# Mutating a nanobody against a chagasin domain protein

The starting design was a 116-residue nanobody (VHH) modelled against a proteinase inhibitor I42 chagasin domain-containing protein from Pseudonocardiaceae. Every structure and effect on binding described here came from computation, not measurement.

Target sequence: MFVQLAQSDAGAATELRVGDTVELRLPETPTTGYRWRWRLPEGVRLVADEHIAPFSAEEDHPQGGREASGAGPPGMGGVRRLALEITGAGRHLLEADLARPWEGEPRRSLSFVLTTVRDYAK

Starting nanobody: QLQLVESGGGLVQAGGSLRLSCTASGSGYDMGWFRQGPGKEREFVAYIYWEGGSTYYADSVKGRFTISRDNAKNTLYLQMNSLKSEDTAVYYCAATGRFSPYVNVWGKGTRVTVSS

Here is the predicted structure of the unmutated complex.
């Protein structure tokens, strides 16, 4: 099963089963130097960790819309995608820090509670 | 465990150029340069991300310093041009370990002295 999470799910518990895939999508603007850094719990396996740029840029046609908007604004962000497979039952705490490695404190920190039940629904 | 070894420091006249090198014992790390001037705290100079190769600079060095890397040699570079006396410092190679929000691997440093 596939479960999508967003920033608005931070601080809330999400109920999952072993074998589920959890996808977290968070806004990220790498040109600022801020990147999400993960602290992965036990009971998960990393499936994907990637930055998805905004606007795939294959729509570089001069059909008015692009001309009206011009080149996209400086610092336009994308999405950081984390995908995890749930491999163990229990409560897992996924932590995310939005940080620049050369600074001593994160700009923002989020926590996601993943509550994994055993797959024996009786 | 990742090890970082800097080289290329020395004495140079103001307005001159110098290139620092840092050899890493592994790959896949975000890396950068920091410096510590006499009587000062260690400060950020430049950083390069492994994925995509994005670069970042302190305002005081923008336009004068260039960070780059050679992945085949696991080597990080800092090209320093138009050097000023305030660039005098010990320069440290730094890396960010996986799943760490902050720099947590440091080299021993290499000294740069800019004479007027």

Numbering is sequential along each chain and follows no antibody scheme. Binder F34, F44, Y47, Y49 and Y56 surrounded W102 in a target loop, while binder V103 made a backbone hydrogen bond with neighbouring target P101. Binder Y49 and Y56 also reached target residues 30–33, and binder D30 formed a salt bridge with R37 on a target strand. Each step mutated the best nanobody so far, called the parent.

## Step 1: D30T, Y56F, S100T

Binder D30 had paired with target R37, which S100 only grazed, and Y56 had hydrogen-bonded to the target's P30 backbone. Replacing all three was expected to reduce affinity sharply. No reliable binding pose emerged, possibly because both polar links were removed.

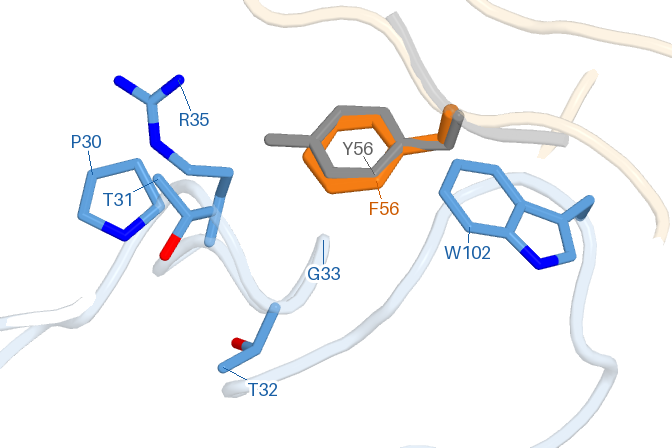
Y56F is shown beside target P30, T31 and W102, with the old side chain gray, the new one orange and target residues blue. These views use one predicted model apiece and draw its polar contacts as dashes; the text follows the consensus of the predictions, so the two can differ.

## Step 2: Y49F, Y56D, S100V

Both binder tyrosines had packed against target W102 and hydrogen-bonded to the target backbone, at G33 and P30 respectively, while S100 contributed little contact. The predicted effect was strongly negative, and the variant could not be placed with confidence. A small, charged aspartate was probably a poor substitute for a packing ring, though it was not tested alone.

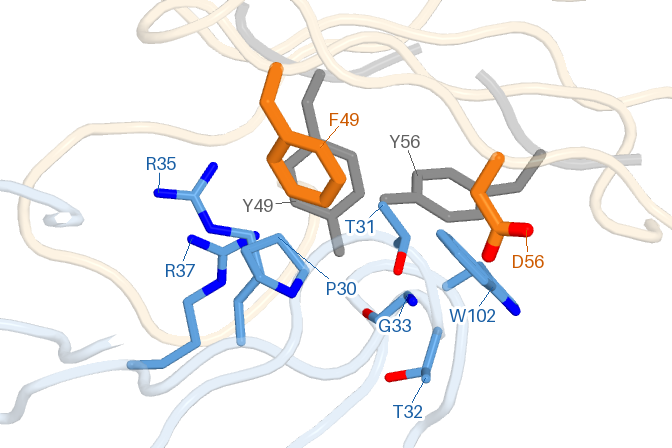
Y49F and Y56D are shown with target P30, G33, R35 and W102.

## Step 3: E51Y, S54Q, S100E

These binder positions were peripheral: E51 and S54 brushed target R35, and S100 brushed target R37. The combination was computed to be unfavorable. Its pose was uncertain, and such light original contacts did not explain the loss.

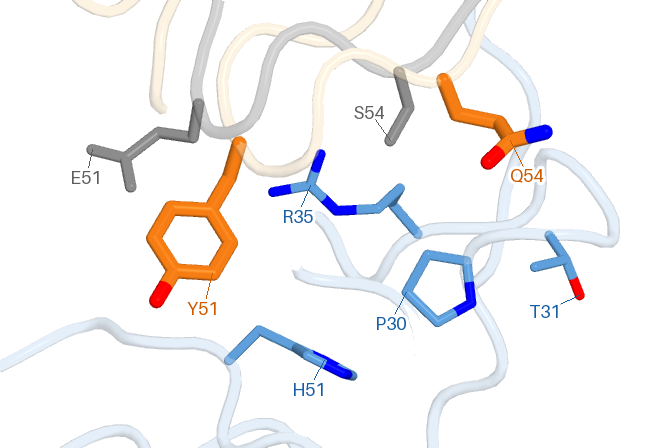
E51Y and S54Q are shown near target R35 and H51.

## Step 4: Y47F, S54Y, F99A

Binder Y47 had rested on target P101 and W102, S54 had skimmed target R35, and F99 had leaned on target L40. Together the mutations were predicted to be neutral, and the parent stayed.

Binder F47 kept the same packing partners, and Y54 reached target P30 and H51. However, A99 made no lasting contact and binder Y49 left target W102, so gains and losses may have cancelled.

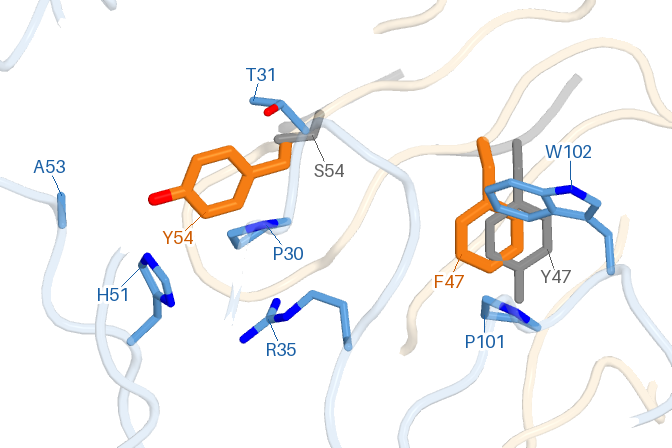
S54Y and Y47F are shown with target P30, H51, P101 and W102.

## Step 5: D30Y

Tyrosine replaced the binder aspartate that paired with target R37. This single mutation was predicted to be deleterious and gave no dependable pose. An aromatic ring can stack against arginine, but here it apparently could not stand in for a negative charge.

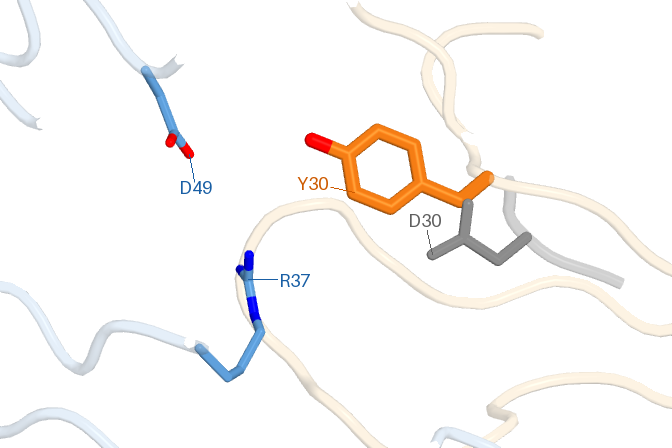
D30Y is shown beside target R37 and D49.

## Step 6: S54R, Y56R, T96V

Binder S54 had lain near target R35, Y56 across target residues 30–33 and W102, and T96 against target P101. Affinity was expected to remain about the same, so the parent was retained.

The pose shifted. Binder R56 hydrogen-bonded to the target's T31 backbone but approached the like charge of target R100, while R54 made little contact and V96 stayed on target P101. Binder D30 switched its salt bridge to target R35, a rearrangement that perhaps cushioned the changes.

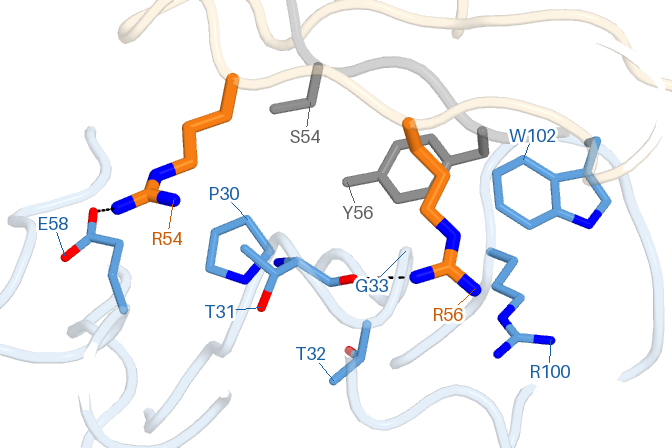
Y56R and S54R are shown with target T31, R100 and W102.

## Step 7: D30R, Y49K, Y56E

This step reversed the binder charge facing target R37 and put charges in place of two tyrosines lying on target W102. It was computed to be highly unfavorable, with no trustworthy pose. Repulsion between arginines and lost aromatic packing were both plausible causes.

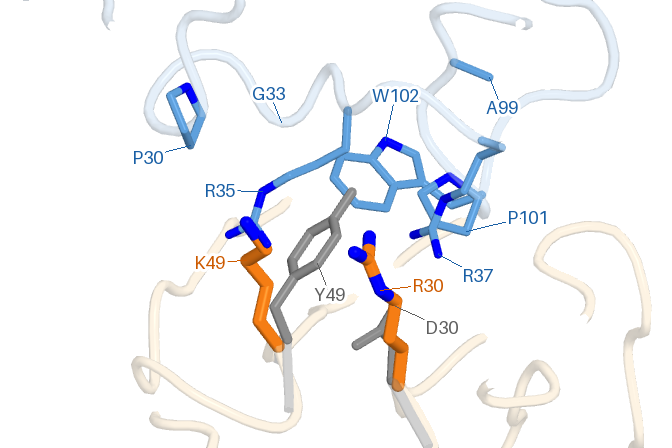
Y49K and D30R, laid onto the parent's pose, are shown near target R35, R37 and W102.

## Step 8: D30W

Binder D30, the partner of target R37, became tryptophan. A large reduction in affinity was expected, and the complex could not be modelled reliably. As with tyrosine, added aromatic surface seemed unable to repay the lost salt bridge.

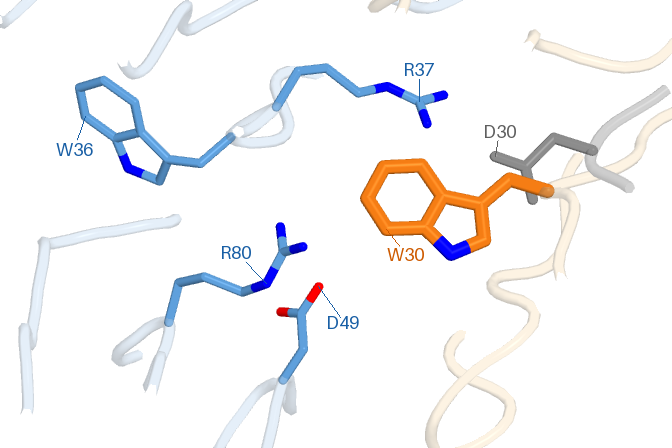
D30W is shown with target W36, R37, D49 and R80.

## Step 9: D30T

Threonine, similar in size to aspartate but uncharged, took the binder position opposite target R37. The predicted effect was strongly negative, again without a well-defined pose. Since small and large replacements both fared poorly, the missing charge was a likelier explanation than crowding.

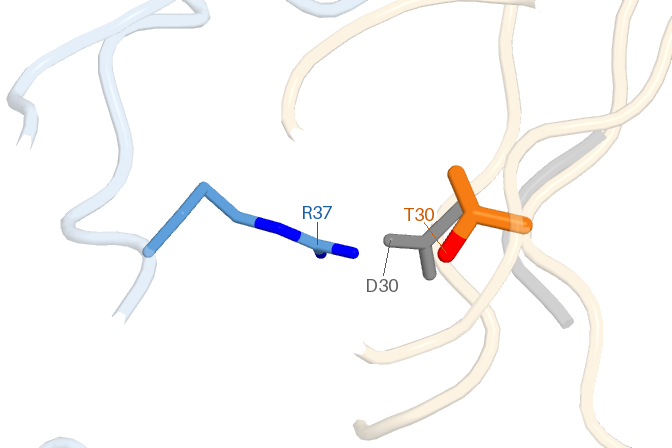
D30T is shown next to target R37.

## Step 10: D30W, Y49E, P101F

Binder D30 and the binder's own P101 had both contacted target R37, while Y49 had touched target G33, R35, P101 and W102. The set was predicted to be deleterious. Losing the salt bridge probably contributed, but the uncertain pose left no explanation for a milder penalty than with D30W alone.

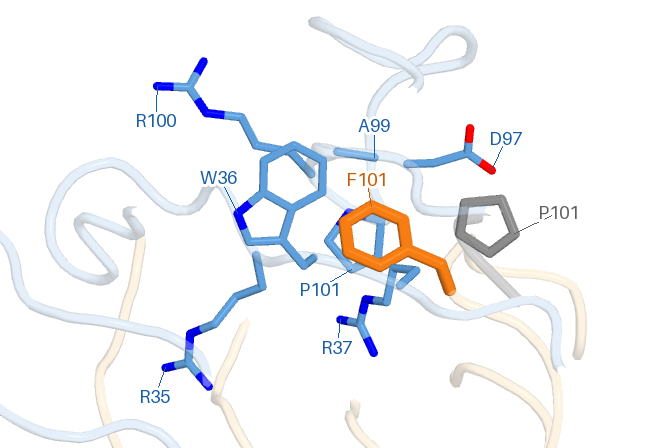
Binder P101F, overlaid on the parent's pose, is shown near target R37, D97 and A99.

## Step 11: S54W

Binder S54, which had hardly reached target R35, became tryptophan. The mutation was expected to enhance affinity, and this variant became the parent.

The new ring packed against target P30, R35 and H51, probably covering surface that serine was too small to use. Binder E51 gained a salt bridge with target R35, and binder Y56 moved its hydrogen bond from target P30 to R100. Tyrosine had reached the same patch in step 4, where accompanying mutations may have masked a benefit.

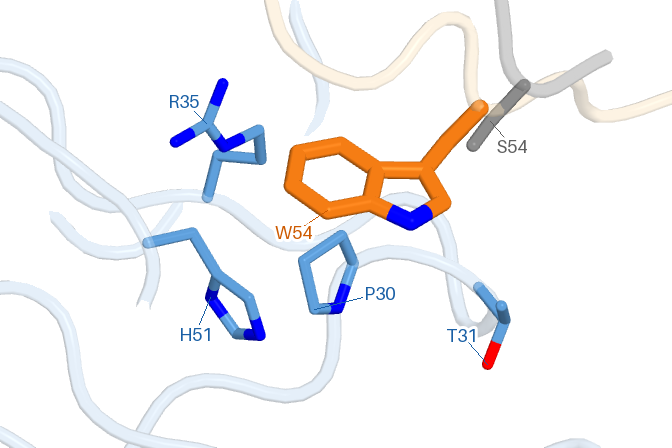
S54W is shown with target P30, R35 and H51.

## Step 12: Y49Q, E51Q, Y102W

Binder Y49 had linked target G33, R35, P101 and W102, E51 had paired with target R35, and Y102 had lain along target A99, P101 and residues 103–105. The result was computed to be very unfavorable.

Binder Q49 hydrogen-bonded to target R35 but lost the tyrosine's other partners, and Q51 bonded to the target's D49 backbone. The new tryptophan added target P106, yet binder W54 slipped off target R35 and H51. Reduced aromatic packing at binder positions 49 and 54 likely outweighed the additions.

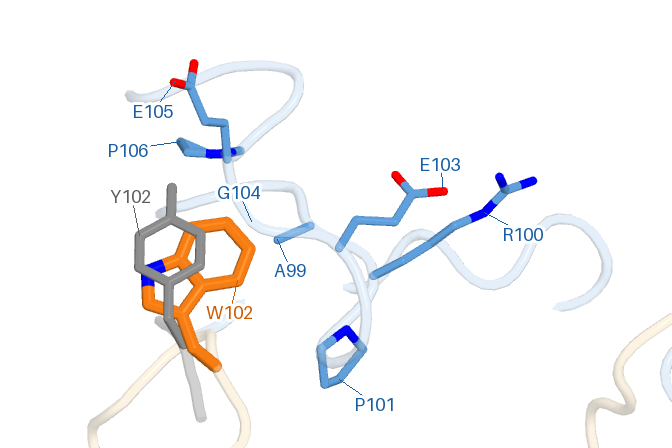
Binder Y102W is shown along target residues A99, P101 and E103 to P106.

## Step 13: W54S, R98A, S100A

Binder W54 had covered target P30, R35 and H51, whereas R98 and S100 had only skirted target R37. The predicted effect was negative. Both alanines made backbone hydrogen bonds with target W38, but S54 packed only on target T31. Removing the tryptophan probably cost more than those bonds returned.

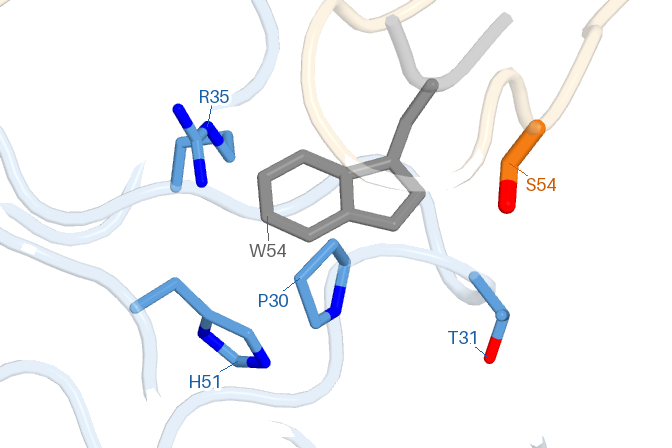
W54S is shown near target P30, T31, R35 and H51.

## Step 14: F99N, S100A, Y102L

In the binder's third hypervariable loop, F99 had rested on target L40, S100 had grazed target R37, and Y102 had stretched from target A99 to E105. The trio was predicted to be beneficial and was carried forward with S54W.

Binder N99 packed on target R39 and hydrogen-bonded to the target's L40 backbone. The backbones of binder A100 and G97 bonded to target R37, while L102 retained target P101, G104 and E105. A better polar fit along the target strand may explain the gain, although no single mutation could be credited.

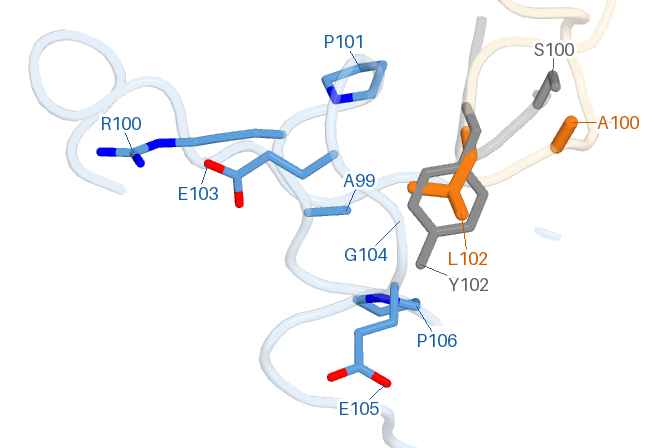
Y102L and S100A are shown with target P101, G104 and E105.

## Step 15: W50V, E51Q, Y56F

Binder W50 had no persistent target contact. E51 had engaged target R35 and the H51 backbone, and Y56 had bonded to the target's P30 backbone while packing on target T31, G33 and W102. The combination was computed to be favorable and became the parent.

Binder V50 also stayed off the target. Q51 hydrogen-bonded to target R35 and the D49 backbone and packed on target E50, while F56 kept the ring's contacts and added target T32. The old charge and hydroxyl therefore seemed dispensable here. Y56F and E51Q had appeared in steps 1 and 12, showing that a poor combination need not condemn each member.

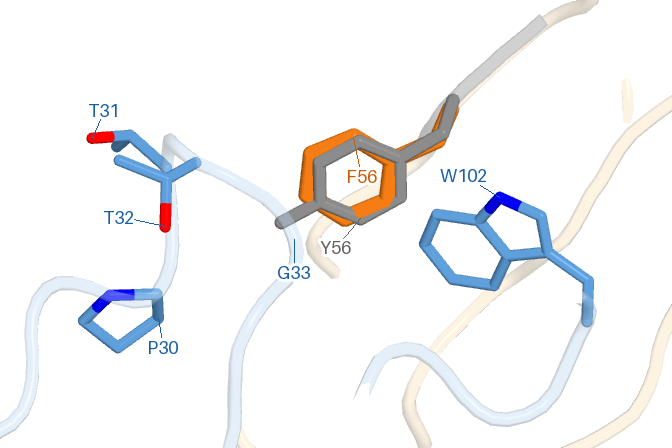
Y56F is shown against target T31, T32, G33 and W102.

## Step 16: W54S, N99F, A100S

Three binder positions returned to their starting residues. W54 had packed on target P30, R35 and H51, N99 had engaged target R39 and L40, and A100 had bonded to target R37. The reversion was expected to reduce affinity.

Binder S54 hydrogen-bonded to target R35 and S100 kept the backbone bond, but F99 offered only packing on target L40, and binder Q51 lost its bond to target D49. Less packing and a weaker polar network probably shared the blame.

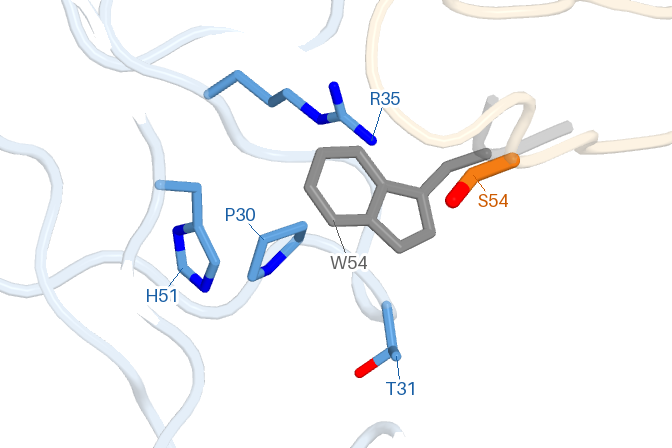
W54S is shown beside target P30, R35 and H51.

## The resulting design

The best design came from step 15 and carried W50V, E51Q, S54W, Y56F, F99N, S100A and Y102L. It was expected to have much higher affinity than the start, and its interface was modelled with confidence.

Final nanobody: QLQLVESGGGLVQAGGSLRLSCTASGSGYDMGWFRQGPGKEREFVAYIYVQGGWTFYADSVKGRFTISRDNAKNTLYLQMNSLKSEDTAVYYCAATGRNAPLVNVWGKGTRVTVSS

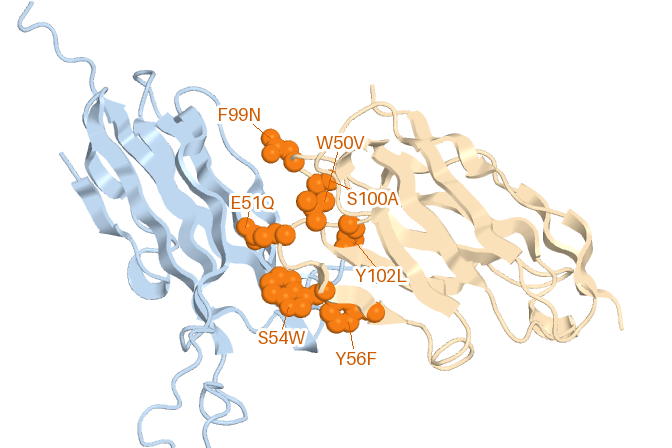
The whole final complex is shown with the target pale blue, the binder pale orange and mutated side chains as orange spheres.

## What this target wants from a binder

The predictions favored an aromatic cradle around target W102, built from binder F34, F44, Y47, Y49 and a tyrosine or phenylalanine at 56, with the backbone of binder V103 holding target P101. The clearest evidence, from single mutations, supported aspartate at binder 30 opposite target R37 and tryptophan at binder 54 over target P30, R35 and H51.

Within combinations, they also favored glutamine at binder 51 and asparagine at 99, whose amides reached the target backbone, along with valine at binder 50, alanine at 100 and leucine at 102. They argued against removing the binder's negative charge at 30, shrinking its W54 or, less certainly, replacing its Y49 or placing an acidic side chain at 56.